Designing a helical minibinder against a ferredoxin subunit

How does a protein grip a surface where greasy side chains lie among charged ones? Burying hydrocarbon releases water, but burying a charge or a backbone amide is costly unless a partner replaces the water it loses. This is the problem posed by our target, the ferredoxin subunit of a non-heme iron oxygenase from Anaerolineae, at a site built largely from strands.

The target sequence is: MAKQFVTFCNVDEIAPGQREVFDLDRLSVLVLNVEGQFFAVENMCSHEEYELAEGEVMGCCTLECPKHGATFDMRSGEALTAPAYQPIQVFRTRVVDGELQVELDI

The starting binder, a helical design of 85 residues, is: QAARAARERDADLAVSERELLNLILQAKIIWRHYRRKRTAERRALLRRLARELLEAIEQSRNPRVRRLAEQALERLEEEEEEEQQ

Every structure and binding effect described here is computed, and none has been measured. Each variant carries substitutions in the binder and is compared with the template, the best design up to that point.

1. What happens when Ile29 changes to Val and Ile30 to Glu, side by side in the binder's first helix? The variant ranks worse. One side chain loses a carbon and the other trades hydrocarbon for a carboxylate, but neither this variant nor the starting design docks reliably, so there are no contacts to explain the decline.

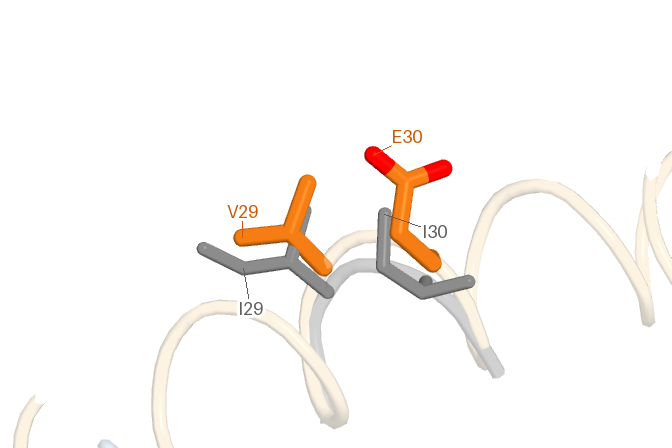
Ile29 to Val and Ile30 to Glu, with the old binder laid onto the new pose, old side chains in gray and new in orange; target residues, blue in close-ups, are too distant to appear here. Throughout, dashed lines are the polar contacts of just the one model drawn; the description keeps to bonds found in a majority of the models.

2. Suppose Ile29 goes to Leu, and Leu45, in the second helix, to Trp? Predicted binding is reduced. The first substitution moves a branch point and the second adds a bulky ring. The binder's placement remains uncertain, and we cannot say which matters.

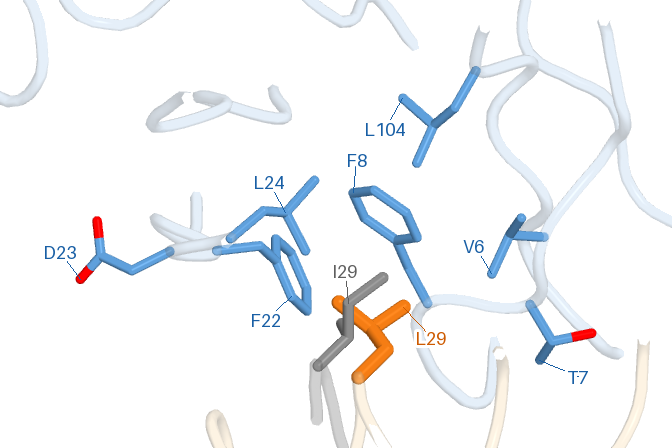
Ile29 to Leu, near target Phe8, Phe22 and Leu24.

3. What about Ile29 to Ala with Leu45 to Ile? This pair is also computed to be unfavorable. Alanine suits a helix but offers little surface to bury, while isoleucine branches close to the backbone. Without a dependable model of the complex, the cause stays open.

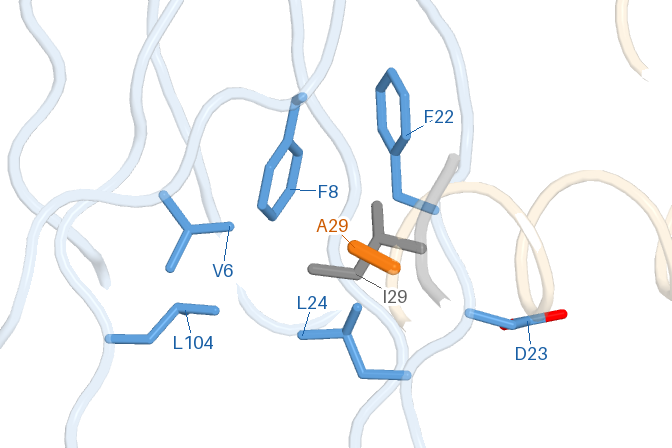
Ile29 to Ala, with target Val6, Phe8, Phe22 and Leu24.

4. How does the binder respond to His33 to Phe in the first helix, plus Glu41 to Met and Arg48 to Gln in the second? Predicted binding is weaker. Ionizable side chains give way to neutral ones, and again no trustworthy interface emerges to interpret. The starting design remains the template.

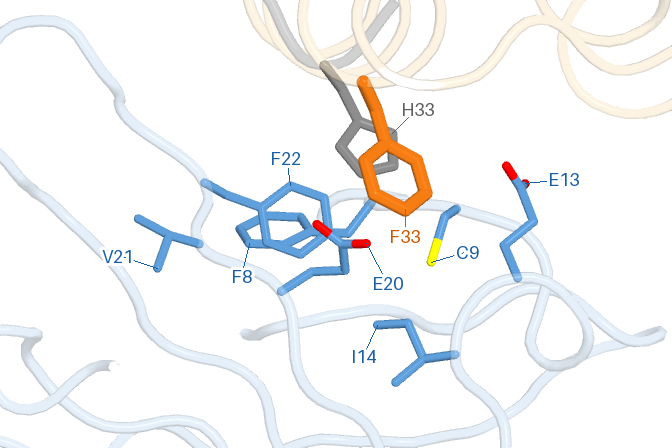
His33 to Phe, near target Glu13, Glu20 and Phe22.

5. What if His33 changes to Arg, along with Leu68 to Glu and Glu83 to Asp in the third helix? Predicted binding is greatly improved, and the binder now takes a well-defined position. Its Arg33 forms salt bridges with target Glu13 and Glu20 and lies against target Phe22. Arginine suits such a spot, since its broad, positive guanidinium group can reach neighboring carboxylates and also rest on an aromatic ring. Binder Glu68 and Asp83 make no lasting contact with the target, so Arg33 is the likeliest contributor, though it is not tested alone. All three substitutions enter the template.

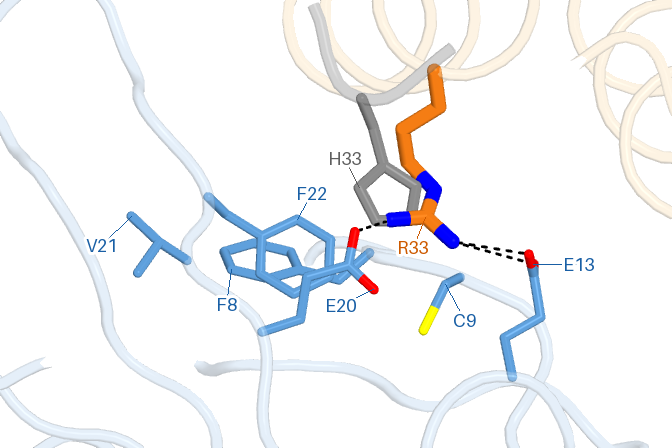
His33 to Arg, with target Glu13, Glu20 and Phe22.

6. What follows from Leu25 to Phe in the first helix, combined with Glu41 to Arg? The variant ranks far worse. Locally it looks attractive: where Leu25 touches target Val6, the ring also reaches target Leu24, Leu104 and Ile106. Arg41 replaces a carboxylate near target Asp12 and Glu13 with a salt bridge to that aspartate, and binder Arg33 gains contact with target Cys9. Yet binder Arg18 loses its backbone hydrogen bond to target Gln4, and binder Ile29 leaves target Phe22. The larger side chains may shift the helices, gaining local contacts at the expense of the overall fit.

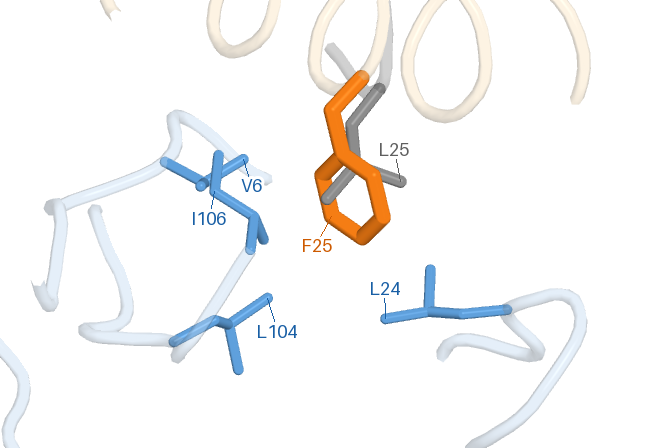
Leu25 to Phe, among target Val6, Leu24, Leu104 and Ile106.

7. How do Asn22 to Ser, in the first helix, and Arg48 to His fare? Predicted binding is much weaker. In the template, Asn22 hydrogen bonds to target Gln4 and the backbone of target Phe5 while touching target Ile106, and Arg48 pairs with target Glu99. The variant cannot be placed with confidence. Both replacements are shorter, and histidine is mostly uncharged, so either may fail to hold the old partners.

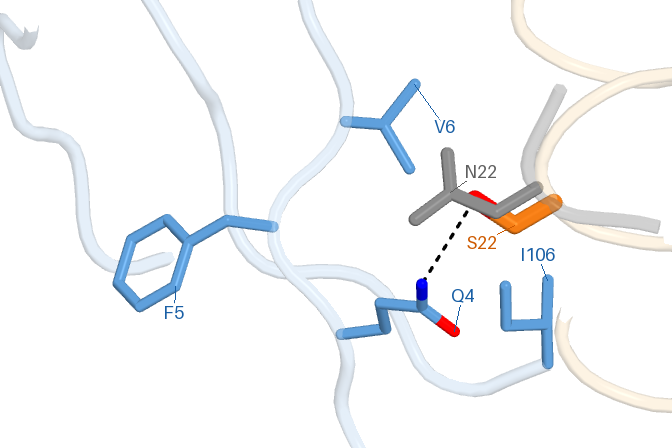
Asn22 to Ser, beside target Gln4, Phe5, Val6 and Ile106.

8. What do aromatic rings bring, with Leu25 to Phe and Arg32 to Tyr in the first helix and Leu45 to Phe in the second? The set is computed to be strongly unfavorable. Binder Arg32 offers a salt bridge to target Asp25 and a hydrogen bond to the backbone of target Asp23, whereas tyrosine merely leans on the latter residue. Phe25 moves from target Val6 to target Leu24, Leu104 and Ile106, while Phe45 stays on target Thr7. Elsewhere, binder Arg42 gains a salt bridge to target Glu20, but binder Gln26 and Glu41 lose their hydrogen bonds to target Thr7 and Asn10. Added bulk seems a poor exchange for these polar contacts.

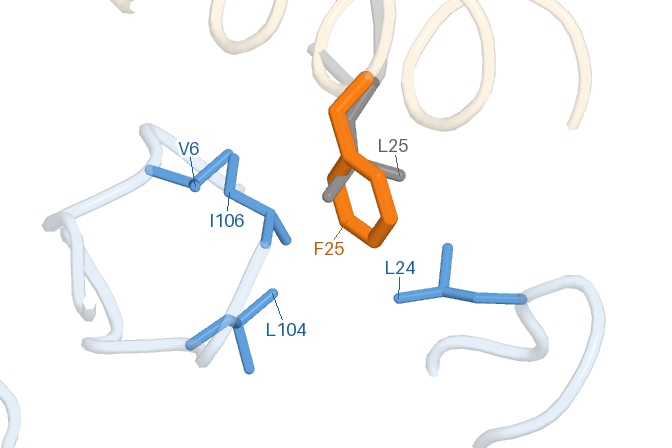
Leu25 to Phe, shown with target Val6, Leu24, Leu104 and Ile106.

9. Where do Leu25 to Asn, Arg33 to Lys and Glu41 to Asp lead? Predicted binding is sharply reduced, and the defined docking is lost. Every charge is conserved, but lysine lacks the flat group with which Arg33 spans target Glu13 and Glu20. Asparagine also puts an amide where leucine meets target Val6, and aspartate shortens the side chain lying on target Asn10. Any of these could contribute.

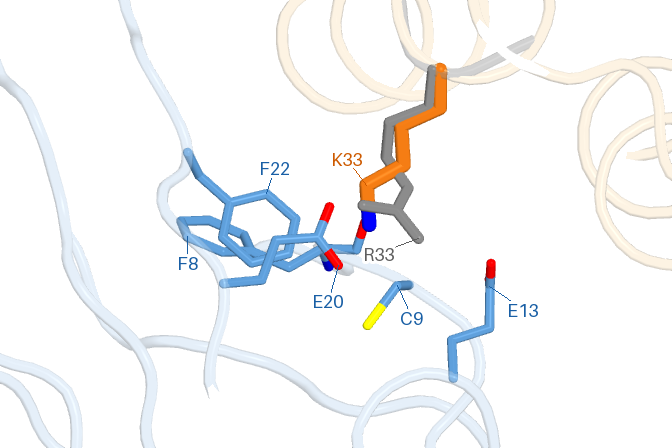
Arg33 to Lys, with the variant laid onto the earlier design's pose near target Glu13, Glu20 and Phe22.

10. What comes of Gln26 to Met in the first helix, together with Ile29 to Asn and Leu45 to Glu? This variant ranks far worse and finds no reliable position. In the template, Ile29 nestles against target Phe8, Phe22 and Leu24, a greasy patch that would poorly repay an amide for shedding its water. Methionine cannot reproduce the glutamine's hydrogen bond to target Thr7, and glutamate brings charge where Leu45 covers the same threonine. Each is a plausible cost.

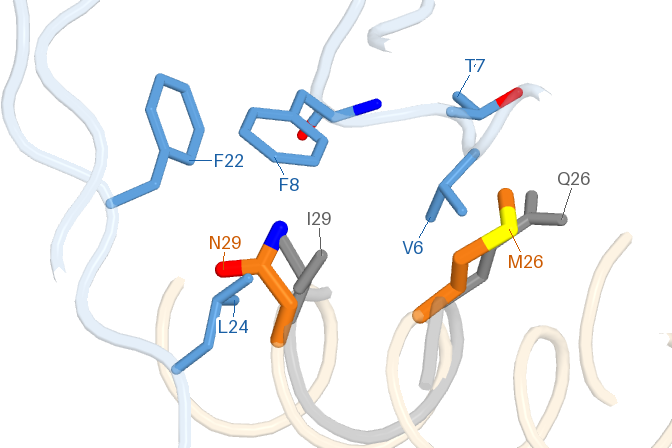
Ile29 to Asn and Gln26 to Met, overlaid on the earlier design's pose with target Val6, Thr7, Phe8, Phe22 and Leu24.

11. And Gln26 to Asn with Lys28 to Tyr, both in the first helix? Predicted binding is far weaker, with no settled arrangement of the complex. The template's Gln26 lies across target Val6 and Thr7, hydrogen bonding to the threonine, and its Lys28 forms a salt bridge with target Asp25. The shorter amide may not reach, and tyrosine has no positive charge, but their effects cannot be separated.

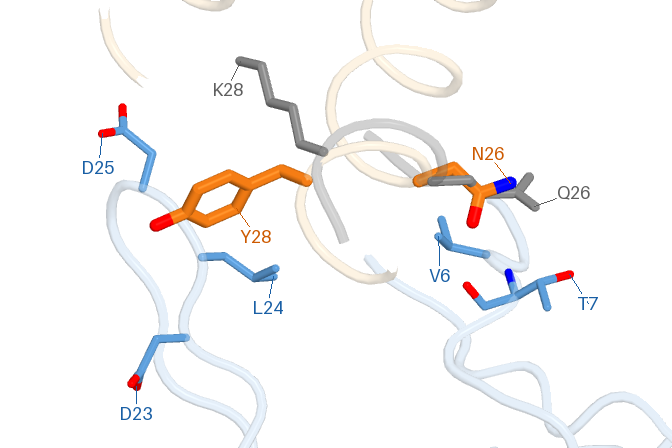
Gln26 to Asn and Lys28 to Tyr, near target Val6, Thr7 and Asp25.

12. What is the effect of Arg9 to Gln in the first helix and Glu41 to Ser? Predicted binding is improved. Binder position 9 has no persistent target contact before or after. At position 41, serine keeps the backbone hydrogen bond to target Asn10, adds hydrogen bonding through its hydroxyl, and removes a negative charge from beside target Asp12 and Glu13. This probably explains the gain, although the substitutions are tested together, and removing that charge is not enough in variants 4 and 6. Gln9 and Ser41 both join the template.

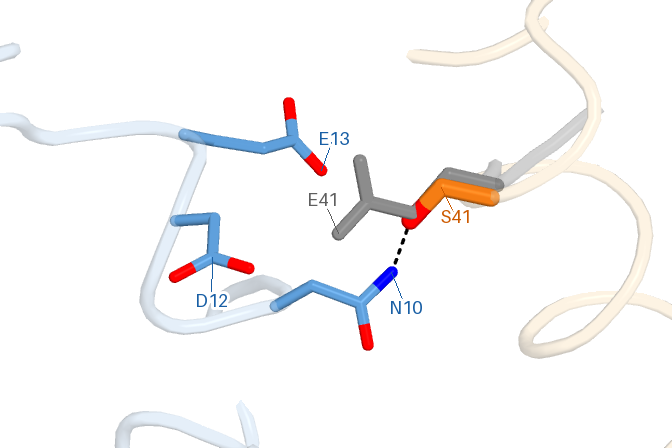
Glu41 to Ser, beside target Asn10, Asp12 and Glu13.

13. Suppose we combine Asp12 to Glu and Leu25 to Ile in the binder's first helix with Leu54 to Arg in its second? Predicted binding is essentially unchanged, and the template stays. Binder positions 12 and 54 do not steadily engage the target in either form. Ile25 meets target Ile106 instead of Val6, and binder Arg18 loses its backbone hydrogen bond to target Gln4. That loss is tolerated here, so it is unlikely to explain variant 6 by itself.

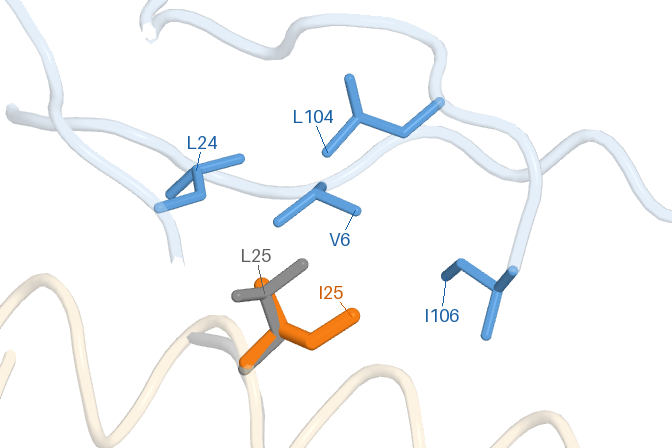
Leu25 to Ile, among target Val6, Leu24, Leu104 and Ile106.

14. What happens with Asn22 to Gly and, in the second helix, Arg42 to Lys? The pair is computed to be highly unfavorable. Glycine only grazes the target, giving up the hydrogen bonds to target Gln4 and the Phe5 backbone, and it tends to loosen helices. Lys42 still touches target Glu13 but lacks arginine's salt bridge to it. New contacts from binder Leu45 to target Asn10 and Glu99 do not compensate. Together with variant 7, this suggests that the amide of Asn22 matters, though both variants also replace an arginine.

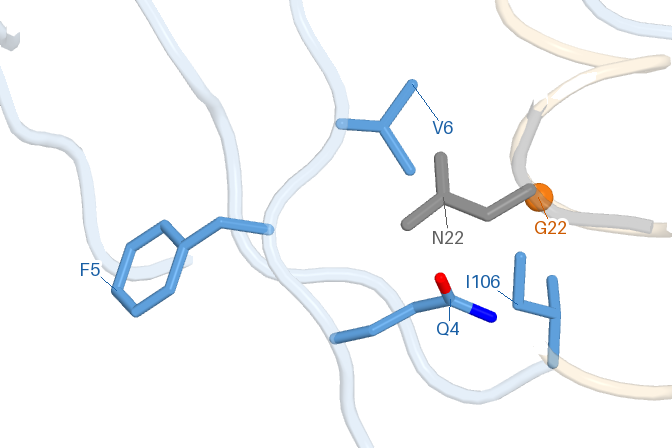
Asn22 to Gly, with target Gln4, Phe5, Val6 and Ile106.

15. How about Arg18 to Leu in the first helix, with Ser41 to Lys? The variant ranks about level with the template and is not kept. Arg18 touches target Ala2 and makes a backbone hydrogen bond to target Gln4, whereas leucine rests on target Gln4 and Ile106. Lys41 retains the backbone bond to target Asn10 and trades serine's hydroxyl bond for a salt bridge with target Asp12, while binder Leu45 gains contact with target Glu99. These exchanges may each be neutral, or they may cancel.

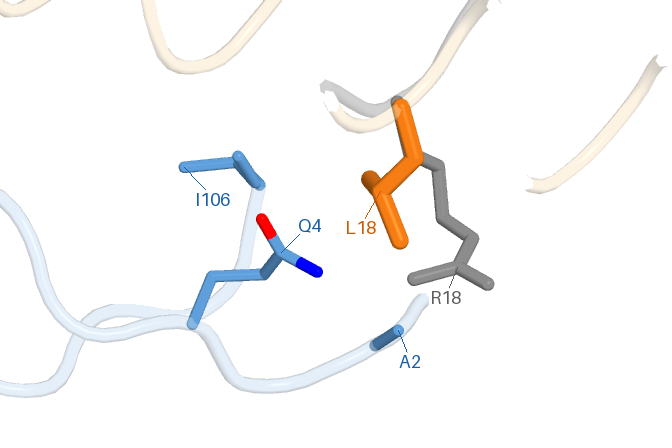
Arg18 to Leu, near target Ala2, Gln4 and Ile106.

16. What results from Ile29 to Lys and Leu45 to His? Predicted binding is greatly reduced, and the binder's placement becomes uncertain. Lysine would carry a charge into the patch formed by target Phe8, Phe22 and Leu24, and histidine would put a polar ring where leucine covers target Thr7. Lost nonpolar packing is a reasonable inference, as in variant 10, but neither position is isolated.

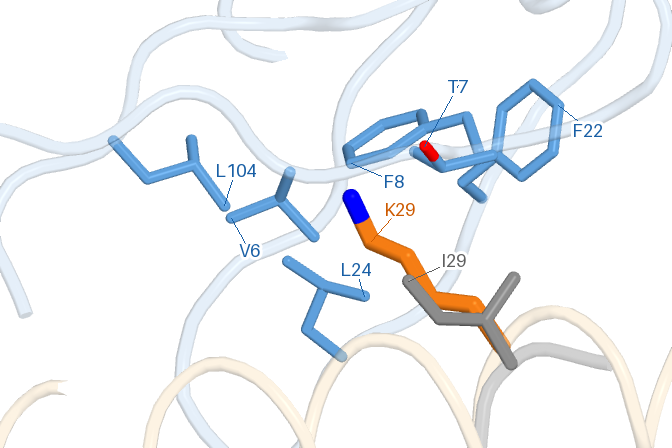
Ile29 to Lys, with the variant laid onto the earlier design's pose beside target Phe8, Phe22 and Leu24.

The best design overall is variant 12, which ranks far better than the start and has a confidently predicted interface. It carries Arg9 to Gln, His33 to Arg, Glu41 to Ser, Leu68 to Glu and Glu83 to Asp.

Its sequence is: QAARAAREQDADLAVSERELLNLILQAKIIWRRYRRKRTASRRALLRRLARELLEAIEQSRNPRVRREAEQALERLEEEEEEDQQ

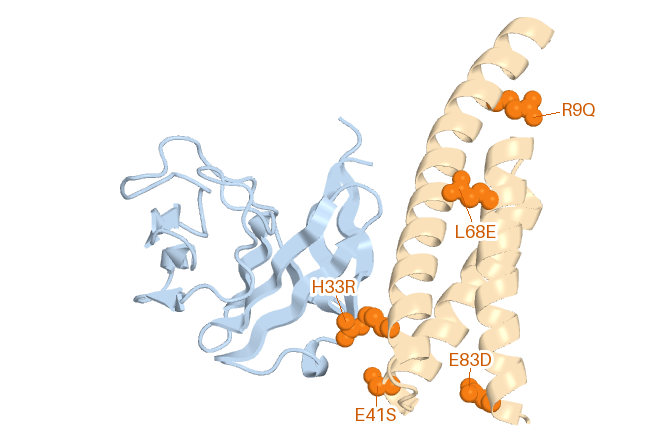
The whole final complex, with the target pale blue, the binder pale orange and the side chains that differ from the start as orange spheres.

So what does this target want from a binder? The predictions favor a first helix that sets medium-sized aliphatic side chains on the hydrophobic strands: Ile29 against target Phe8, Phe22 and Leu24, and leucine or isoleucine at binder position 25. Beside them, they favor amides with enough reach to hydrogen bond, binder Asn22 to target Gln4 and Phe5, and binder Gln26 to target Thr7, which Leu45 of the second helix also covers.

Around this center, the predictions favor positive charges facing the target's acids: binder Arg33 at target Glu13 and Glu20, binder Lys28 and Arg32 at target Asp25, binder Arg42 at target Glu13, and binder Arg48 at target Glu99. Binder position 41 appears better served by a small hydrogen-bonding side chain than by an acid, with lysine there tolerated alongside leucine at 18.

Because the substitutions come in groups, the cautions are inferences. The predictions disfavor variants with a polar or charged residue at binder position 29, an aromatic ring at 25, shorter side chains at 22 or 26, or no positive charge at 28, 32 or 48. They also give no reason to assume that lysine can stand in for arginine at 33 or 42.